# Side-chain replacements in a minibinder against a Mov34/MPN/PAD-1 protein

The target was a Mov34/MPN/PAD-1 family protein from Nitrososphaeria, possibly a single domain of it. Its site comprised two helical stretches and nearby loop and strand residues.

Target sequence: MSHLKIAIRVSQLIILNQTANLSNPYESCALLLGSKKENLFEIKEVIPMNNRDSSEVSFTMDEIELLKIYKYAESLNTSVVGIFHSHPSKPFPSETDKTFMEINPIPWLIKSTITEEMRCFIFSDSSRGKIDGIEEIEIVIVKD

Starting minibinder, 63 residues: MRRRRRRRLTPRQRELRAEIEELFEEAREQGITEPEEIIRFFRRKGLKNLGIPFVIEEILEYL

This is the structural model for those sequences.
Amino acid sequence: MSHLKIAIRVSQLIILNQTANLSNPYESCALLLGSKKENLFEIKEVIPMNNRDSSEVSFTMDEIELLKIYKYAESLNTSVVGIFHSHPSKPFPSETDKTFMEINPIPWLIKSTITEEMRCFIFSDSSRGKIDGIEEIEIVIVKD
Amino acid sequence: MRRRRRRRLTPRQRELRAEIEELFEEAREQGITEPEEIIRFFRRKGLKNLGIPFVIEEILEYL
């Protein structure tokens, strides 16, 4: 398996952009529910979350709300396959993000509210020579 | 002992898992078994950065 991809529907992209715009200049966040088959992560639902930090440079999620989303995902036979958040800066992981990405090695979808660019990254074991273990994942836009 | 030993935890996951395992044993000793109560117990013990997928997944697997 040599190339990871994440599929985002146009309607989902609209929700993500709205989530980022409503929180700007603070970081926004959302969970991505769906599944992974082979090298493809499919997003079935986007769940916007409140950023408890109210910060331009960090975000946290409420633990009880996160638990409810996990139970909801289970009830739909889906799983949490990714995390979205926005930066009022570059669409790349911050040093703080990289710490959490190692703990949560699922796709991290990051949007810059300045450049409007959206990119996706994942932590993988750096035994393959990656300096910080972070890889970029291809985003595939799928029409509804 | 199968699933409590995830085969390839990252170094940071290992550190956090070790901290959580001690707290799980304390919760079990006190009869705390519901996920929401486990979260409240972790809060009382001062565990920080609980609002991330890994921690919630560990709590759900603990049960």
């Amino acid at each position: 398996m040599s190339h990871l991809k994440i599929a985002i529907r146009v309607s989902q992209l609209i929700i993500l952009n709205q989530t980022a715009n409503l929180s700007n200049p603070y970081e926004s966040c959302a969970l991505l529910l769906g599944s992974k088959k082979e090298n493809l992560f499919e997003i079935k639902e986007v769940i916007p979350m409140n950023n408890r930090d109210s910060s331009e440079v960090s975000f946290t999620m409420d633990e009880i709300e996160l638990l409810k989303i996990y139970k909801y995902a289970e009830s739909l036979n889906t799983s949490v396959v990714g995390i979205f958040h926005s930066h009022p800066s570059k669409p790349f992981p911050s040093e703080t993000d990289k710490t959490f990405m190692e703990i949560n090695p699922i796709p991290w979808l990051i949007k810059s509210t300045i450049t409007e660019e959206m990119r996706c990254f994942i932590f993988s074991d750096s035994s393959r020579g990656k300096i910080d273990g972070i890889e970029e994942i291809e985003i595939v836009i799928v029409k509804d | 002992m199968r699933r409590r030993r995830r085969r390839r935890l990252t170094p940071r996951q290992r550190e956090l898992r070790a901290e959580i395992e001690e707290l799980f044993e304390e919760a079990r000793e006190q009869g705390i078994t519901e996920p929401e109560e486990i979260i409240r117990f972790f809060r009382r013990k001062g565990l920080k950065n609980l609002g991330i997928p890994f921690v919630i997944e560990e709590i759900l697997e603990y049960l």

One target stretch presented Glu63, Ile64, Leu66, Leu67 and Tyr70; the other presented Thr99, Phe100, Glu102 and Ile103, followed by Asn104 and Pro105 in a loop. A script made each set of replacements on the working design, meaning the best so far. All structures and binding effects here were computed, and none was measured.

## Q13R and I56W

Upon Q13R and I56W, the complex was predicted to form less readily than with the starting binder. In binder helix 3, Trp56 met the same target residues as isoleucine had: Glu63, Leu66, Leu67 and Tyr70. In helix 1, Arg13 kept the hydrogen bond to the target's Ile103 backbone but stopped packing there, and neighboring Thr10 and Arg12 lost hydrogen bonds to target Glu102. The larger side chains may have unseated that end of the binder.

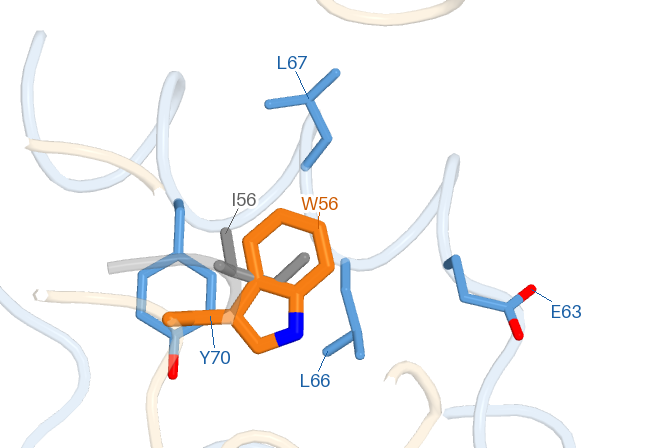
I56W beside target Glu63, Leu66, Leu67 and Tyr70, with the old side chain gray, the new one orange and target residues blue. Each close-up shows one of several predicted models, with close polar atoms joined by dashes; only those that persist from model to model count as bonds in the text.

## P11V, E36L, F54M and E57Q

Modeling suggested that P11V, E36L, F54M and E57Q, spread over all three helices, greatly loosened binding. The binder could not be placed reliably. Previously, its Glu36 had rested against target Ile64 and Leu67, Phe54 had covered target Ile103, and Glu57 had hydrogen-bonded to target Tyr70, while Pro11 only grazed the surface.

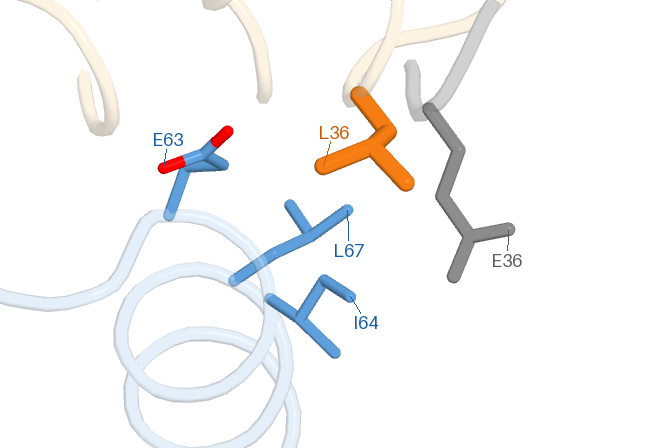
E36L with target Glu63, Ile64 and Leu67.

## R12L, I39F, N49F and P53T

According to the prediction, the R12L, I39F, N49F and P53T design bound far worse than the working design. No dependable complex emerged. Leucine could not retain Arg12's salt bridge to target Glu102, and threonine removed a rigid helix 3 proline beside target Ile83 and Asn104. The phenylalanines, in helix 2 and the following loop, may have crowded target Leu67 and Phe100.

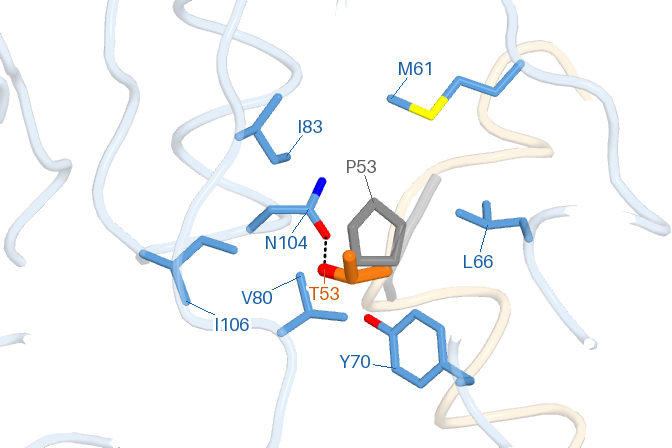
P53T with target Met61, Tyr70, Ile83 and Asn104.

## P11A, R12E, Q13L and N49M

With P11A, R12E, Q13L and N49M, modeled binding dropped sharply. Binder Glu12 abandoned arginine's contacts with target Thr99, Glu102 and Ile103, plausibly because its carboxylate repelled Glu102. Binder Thr10 also let go. Leu13 lay against target Thr99 and Ile103 but lacked glutamine's hydrogen bond, while Met49 stayed on target Phe100.

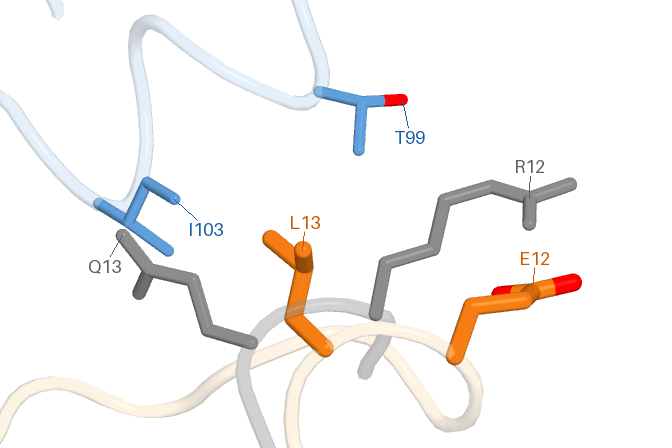
R12E and Q13L near target Thr99 and Ile103, with the old binder laid onto the new pose.

## R12I and I56A

Bearing R12I and I56A, the binder was expected to bind much less strongly. Its position was too uncertain to read contacts from. Isoleucine removed the charge facing target Glu102, and alanine probably left the hydrophobic patch of target Leu66, Leu67 and Tyr70 underfilled, but the effects could not be separated.

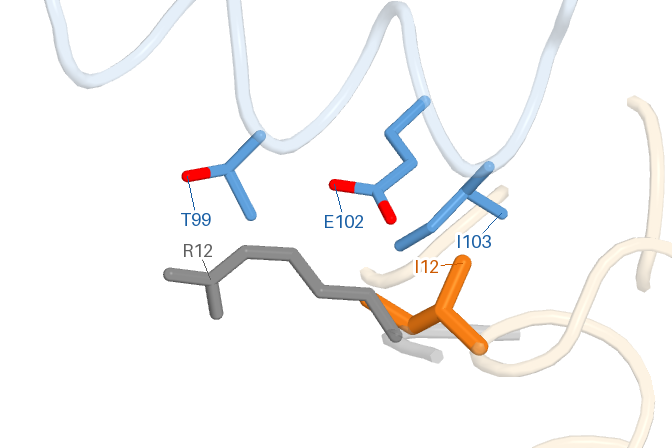
R12I with target Thr99, Glu102 and Ile103.

## I20M and I52Q

Set against the working design, the I20M and I52Q design was superior in predicted binding. In the loop before helix 3, Ile52 had simply leaned on target Phe100. Glutamine preserved that contact and added hydrogen bonds to target Asn104 and the Phe59 backbone, suggesting that an amide suited the polar groups around the ring. Binder Pro53 also gained target Met61 and Tyr70, although Arg43 lost its salt bridge to target Asp62.

Met20 in helix 1 made no lasting target contact but could have contributed through the fold. Both replacements were carried forward.

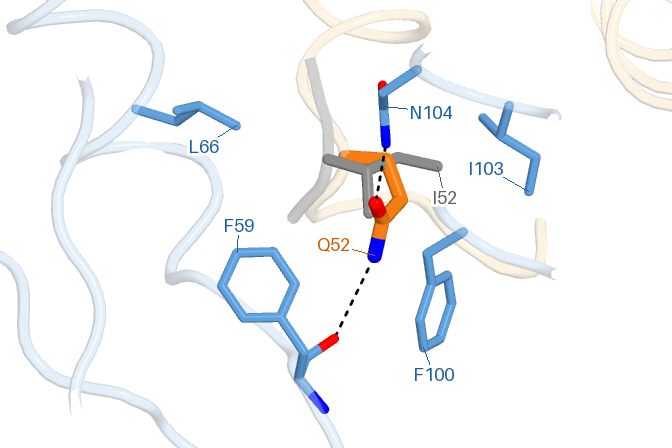
I52Q with target Phe59, Phe100 and Asn104.

## Q13A, E36L, P53R and E57D

After Q13A, E36L, P53R and E57D, the modeled complex formed far less readily, with no trustworthy arrangement. Alanine could not supply Gln13's hydrogen bond to target Ile103. Arginine may have been too large for proline's place among target Met61, Tyr70 and Asn104, and aspartate too short to reach that tyrosine.

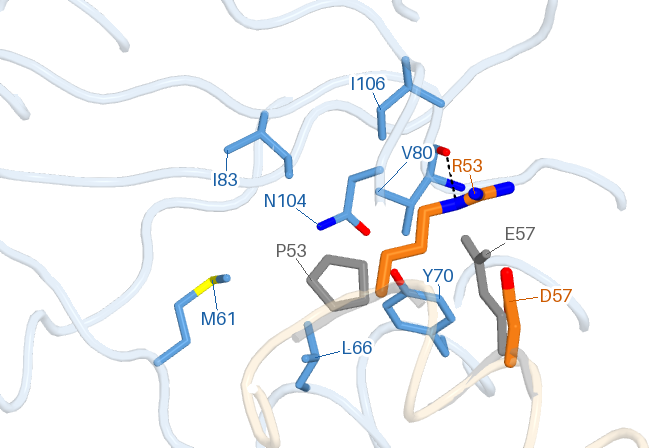
P53R and E57D with target Met61, Tyr70 and Asn104.

## P35A, Q52V, F54T and I56M

The modeled complex suggested that P35A, Q52V, F54T and I56M loosened binding considerably. Val52 touched target Phe100 and Asn104 but lacked glutamine's hydrogen bonds. Thr54 added hydrogen bonds to target Ile103 and Asn104 at the cost of an aromatic ring, and the bonding around helix 1 rearranged. Ala35 and Met56 still met target Leu67. The new polar contacts evidently did not offset what was lost.

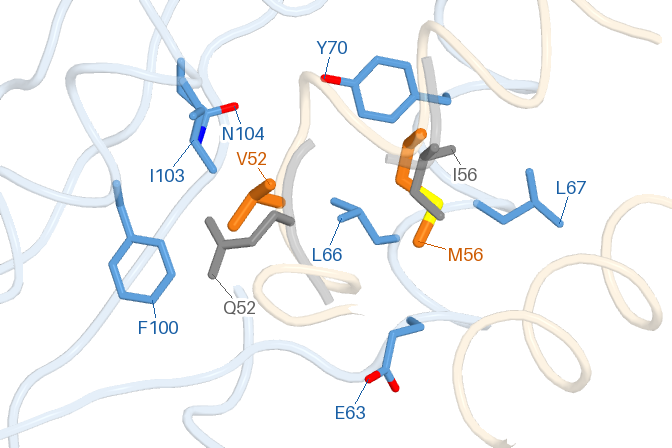
I56M and Q52V with target Leu66, Leu67, Tyr70, Phe100 and Asn104.

## I39L, R43K, L50F and Q52H

The I39L, R43K, L50F and Q52H design was predicted to bind worse than the working design. In helix 2, Leu39 retained target Glu63 but lost Ile64 and Leu67, hinting that side-chain shape mattered there. Lys43 kept the salt bridge to target Glu63 but approached the target's like-charged Arg52. Phe50 stayed on target Glu63, and binder His52 bonded to target Asn104 but not Phe59.

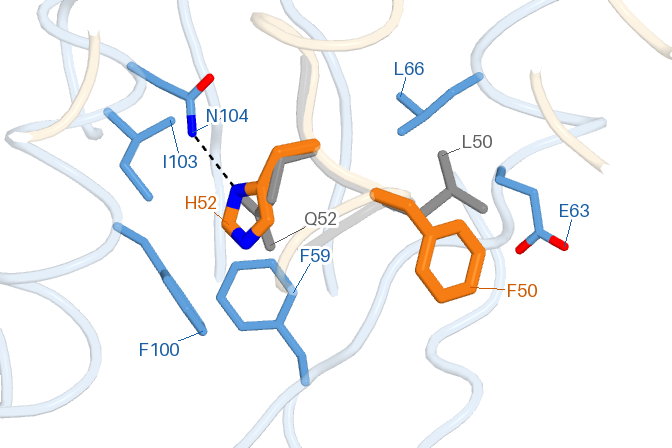
Q52H and L50F with target Phe59, Glu63, Phe100 and Asn104.

## Q52N, P53A, I56F and E57T

Next came Q52N, P53A, I56F and E57T, and computed binding fell steeply. Asn52, a methylene shorter than glutamine, lost the hydrogen bonds and the contact with target Phe100, suggesting insufficient reach. Thr57 no longer engaged target Tyr70, although Ala53 bonded to it through the backbone. Phe56 kept isoleucine's partners, but binder Leu60 slipped off target Leu67.

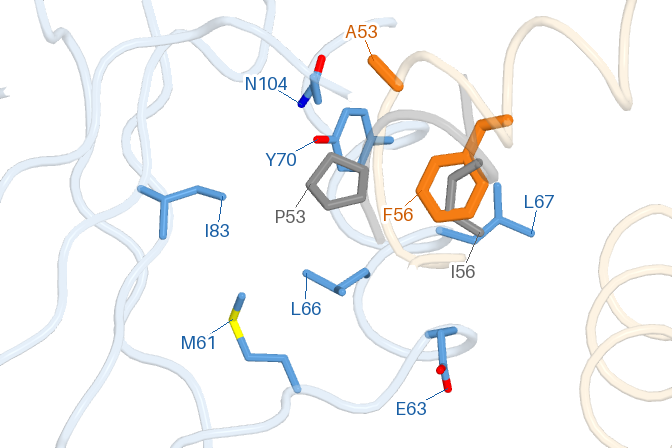
I56F and P53A with target Met61, Leu66, Leu67 and Tyr70.

## R7T and R8Q

Carrying R7T and R8Q, the binder had essentially unchanged predicted affinity. Both lay in the N-terminal loop, where position 7 made no persistent contact. Gln8 gave up a salt bridge to target Asp125, which apparently contributed little, as is common for exposed ion pairs. Neither replacement was kept.

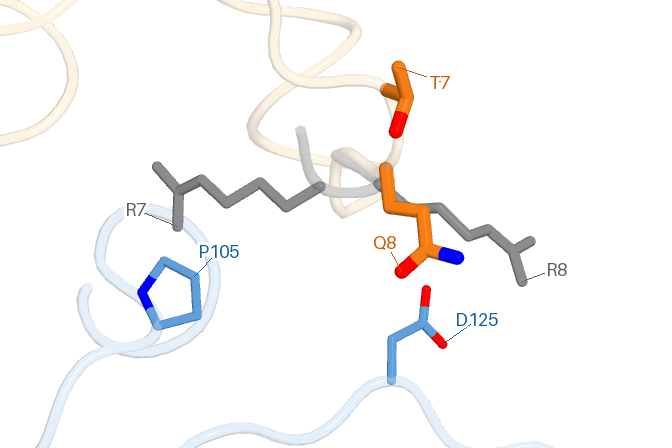
R8Q and R7T with target Pro105 and Asp125.

## R7Y and P53G

Compared with the working design, the R7Y and P53G design was about equal in modeled binding. Tyr7 found no stable partner. Gly53 exchanged proline's packing for a backbone hydrogen bond to target Asn104. Binder Arg43 regained target Asp62, while Glu57 lost its hydrogen bond to target Tyr70. Gains and losses may have balanced, and the working design stood.

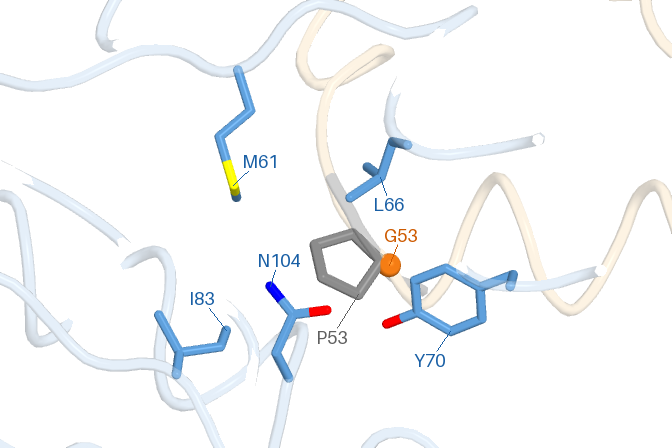
P53G with target Met61, Tyr70, Ile83 and Asn104.

## L50D, F54D, I56L and E57R

Upon L50D, F54D, I56L and E57R, the complex was expected to form much less readily, and its geometry was unresolved. Asp50 put a negative charge where leucine had touched target Glu63, and Asp54 put another where phenylalanine had covered target Ile103. Repulsion and the cost of burying charge were plausible causes, alongside the changes facing target Tyr70.

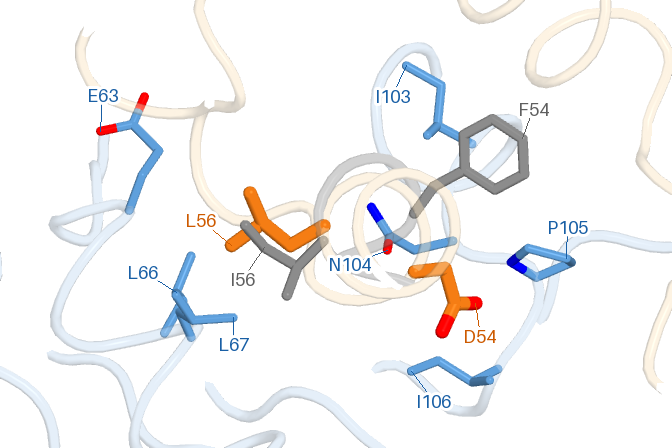
I56L and F54D with target Leu66, Leu67, Ile103 and Asn104.

## R6K, L9Y, P35A and R40L

Modeling indicated that R6K, L9Y, P35A and R40L tightened binding relative to the working design. The contacts did not explain why. Ala35 in helix 2 touched target Leu67 as proline had, while Lys6 and Tyr9 in the N-terminal loop and Leu40 in helix 2 had no consistent target partner. Binder Gln13 and Pro53 even lost some packing. An effect on the binder's own fold was possible, and all four replacements were carried forward.

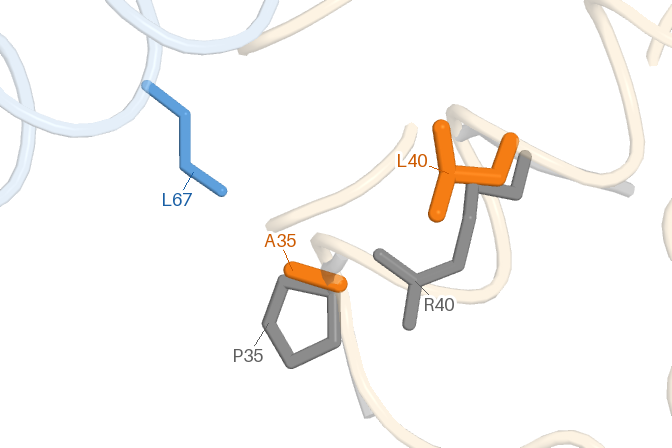
P35A and R40L with target Leu67.

## R12S, Q13K, I39M and L50Y

By the prediction, the R12S, Q13K, I39M and L50Y design bound far worse than the new working design. Ser12 disengaged, Lys13 lost the hydrogen bond to the target's Ile103 backbone, and binder Thr10 left target Glu102 and Phe123. Met39 kept its neighbors and Tyr50 gained a hydrogen bond to target Glu63, so the damage probably lay around helix 1.

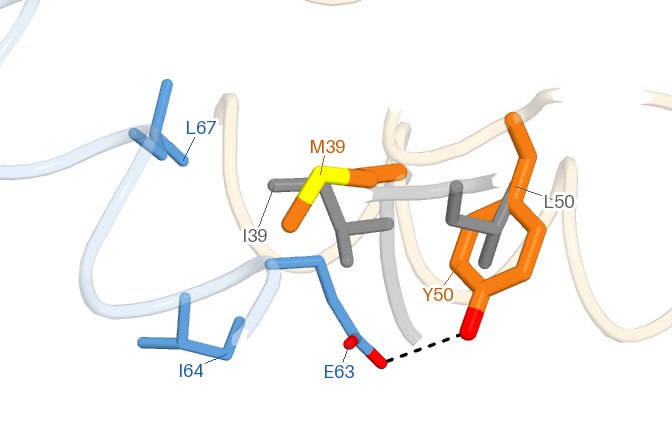
I39M and L50Y with target Glu63, Ile64 and Leu67.

## R12L and E57Q

When R12L and E57Q were tried, binding dropped in the model. Leu12 preserved arginine's packing and backbone hydrogen bond, but not the salt bridge to target Glu102. Gln57 remained against target Tyr70 without hydrogen-bonding to it. Binder Glu36, Asn49 and Pro53 also lost packing, so the cost may have been spread across the interface.

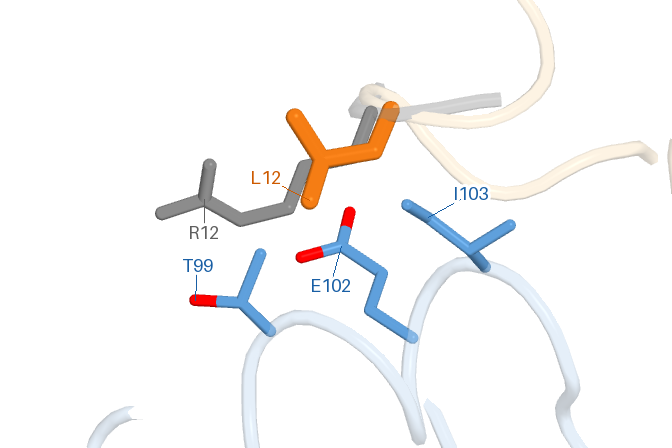
R12L with target Thr99, Glu102 and Ile103.

## A35F and Q52R

Bearing A35F and Q52R, the binder was predicted to bind much less strongly. Its Arg52 reached the target's Phe59 backbone and stayed on Phe100, but lost the bond to Asn104. Phe35 still met target Leu67, while binder Ile39 came away from target Ile64 and Leu67, as though the ring had propped helix 2 off the surface.

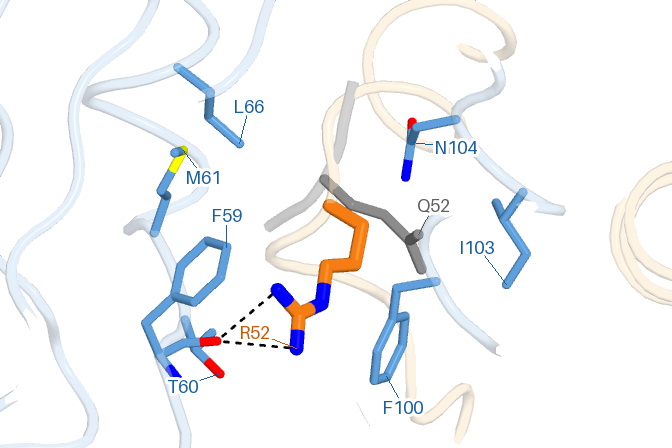
Q52R with target Phe59, Phe100 and Asn104.

## R12A and G51N

Set against the working design, the R12A and G51N design was practically indistinguishable in computed binding. Ala12 lost the salt bridge and some packing, yet still touched target Glu102 and kept its backbone hydrogen bond. In the loop, Asn51 traded glycine's backbone bond with target Met61 for contact with Thr60 and Glu63. Arginine thus seemed dispensable, unless Asn51 compensated. Neither replacement was kept.

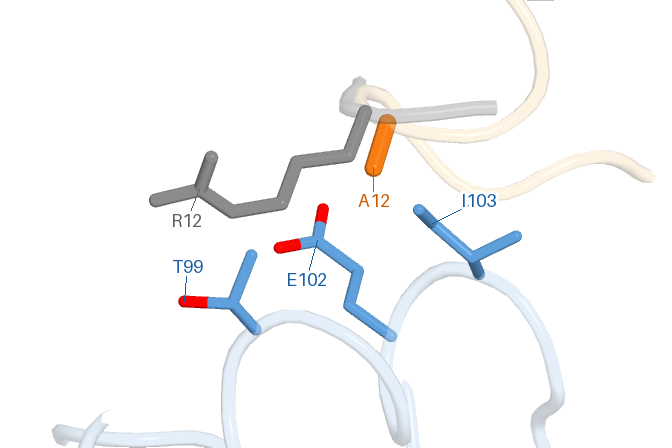
R12A with target Thr99, Glu102 and Ile103.

## The final design and what the target favored

The best design carried R6K, L9Y, I20M, P35A, R40L and I52Q. Its predicted binding was far better than the starting binder's, and its interface was modeled with confidence.

Final sequence: MRRRRKRRYTPRQRELRAEMEELFEEAREQGITEAEEIILFFRRKGLKNLGQPFVIEEILEYL

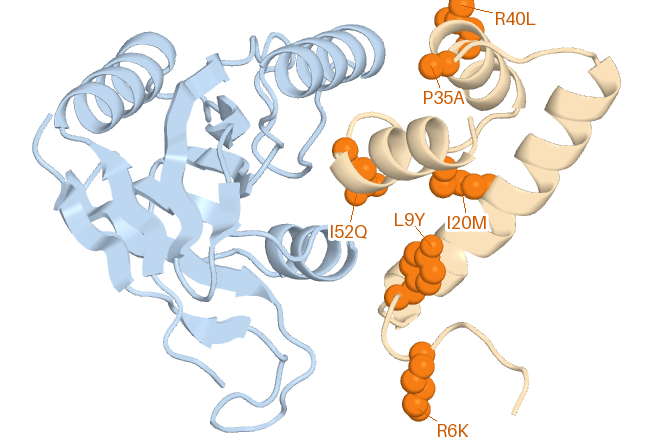
The final complex, with the target pale blue, the binder pale orange and side chains differing from the start as orange spheres.

Because replacements always came in groups, preferences at single positions remained inferences. The predictions favored aliphatic side chains around target Leu67: a small residue at binder position 35, isoleucines at 39 and 56, and leucine at 60. Beside them, binder Glu57 met target Tyr70, and Arg43 and Leu50 met target Glu63.

Across the site, they favored glutamine at binder position 52, able both to lie on target Phe100 and to hydrogen-bond to Asn104, and phenylalanine at 54 over target Ile103. They also favored keeping binder Thr10, Gln13 and the backbone of residue 12 bonded to target Glu102 and Ile103. Binder positions 7 and 8 were permissive, and Ala12, Asn51 and Gly53 were tolerated in the combinations tried.

The predictions argued against designs with acidic residues at binder positions 12, 50 or 54, aromatic bulk at 35, 39 or 56, alanine at 56, or replacements for Gln13 or Gln52.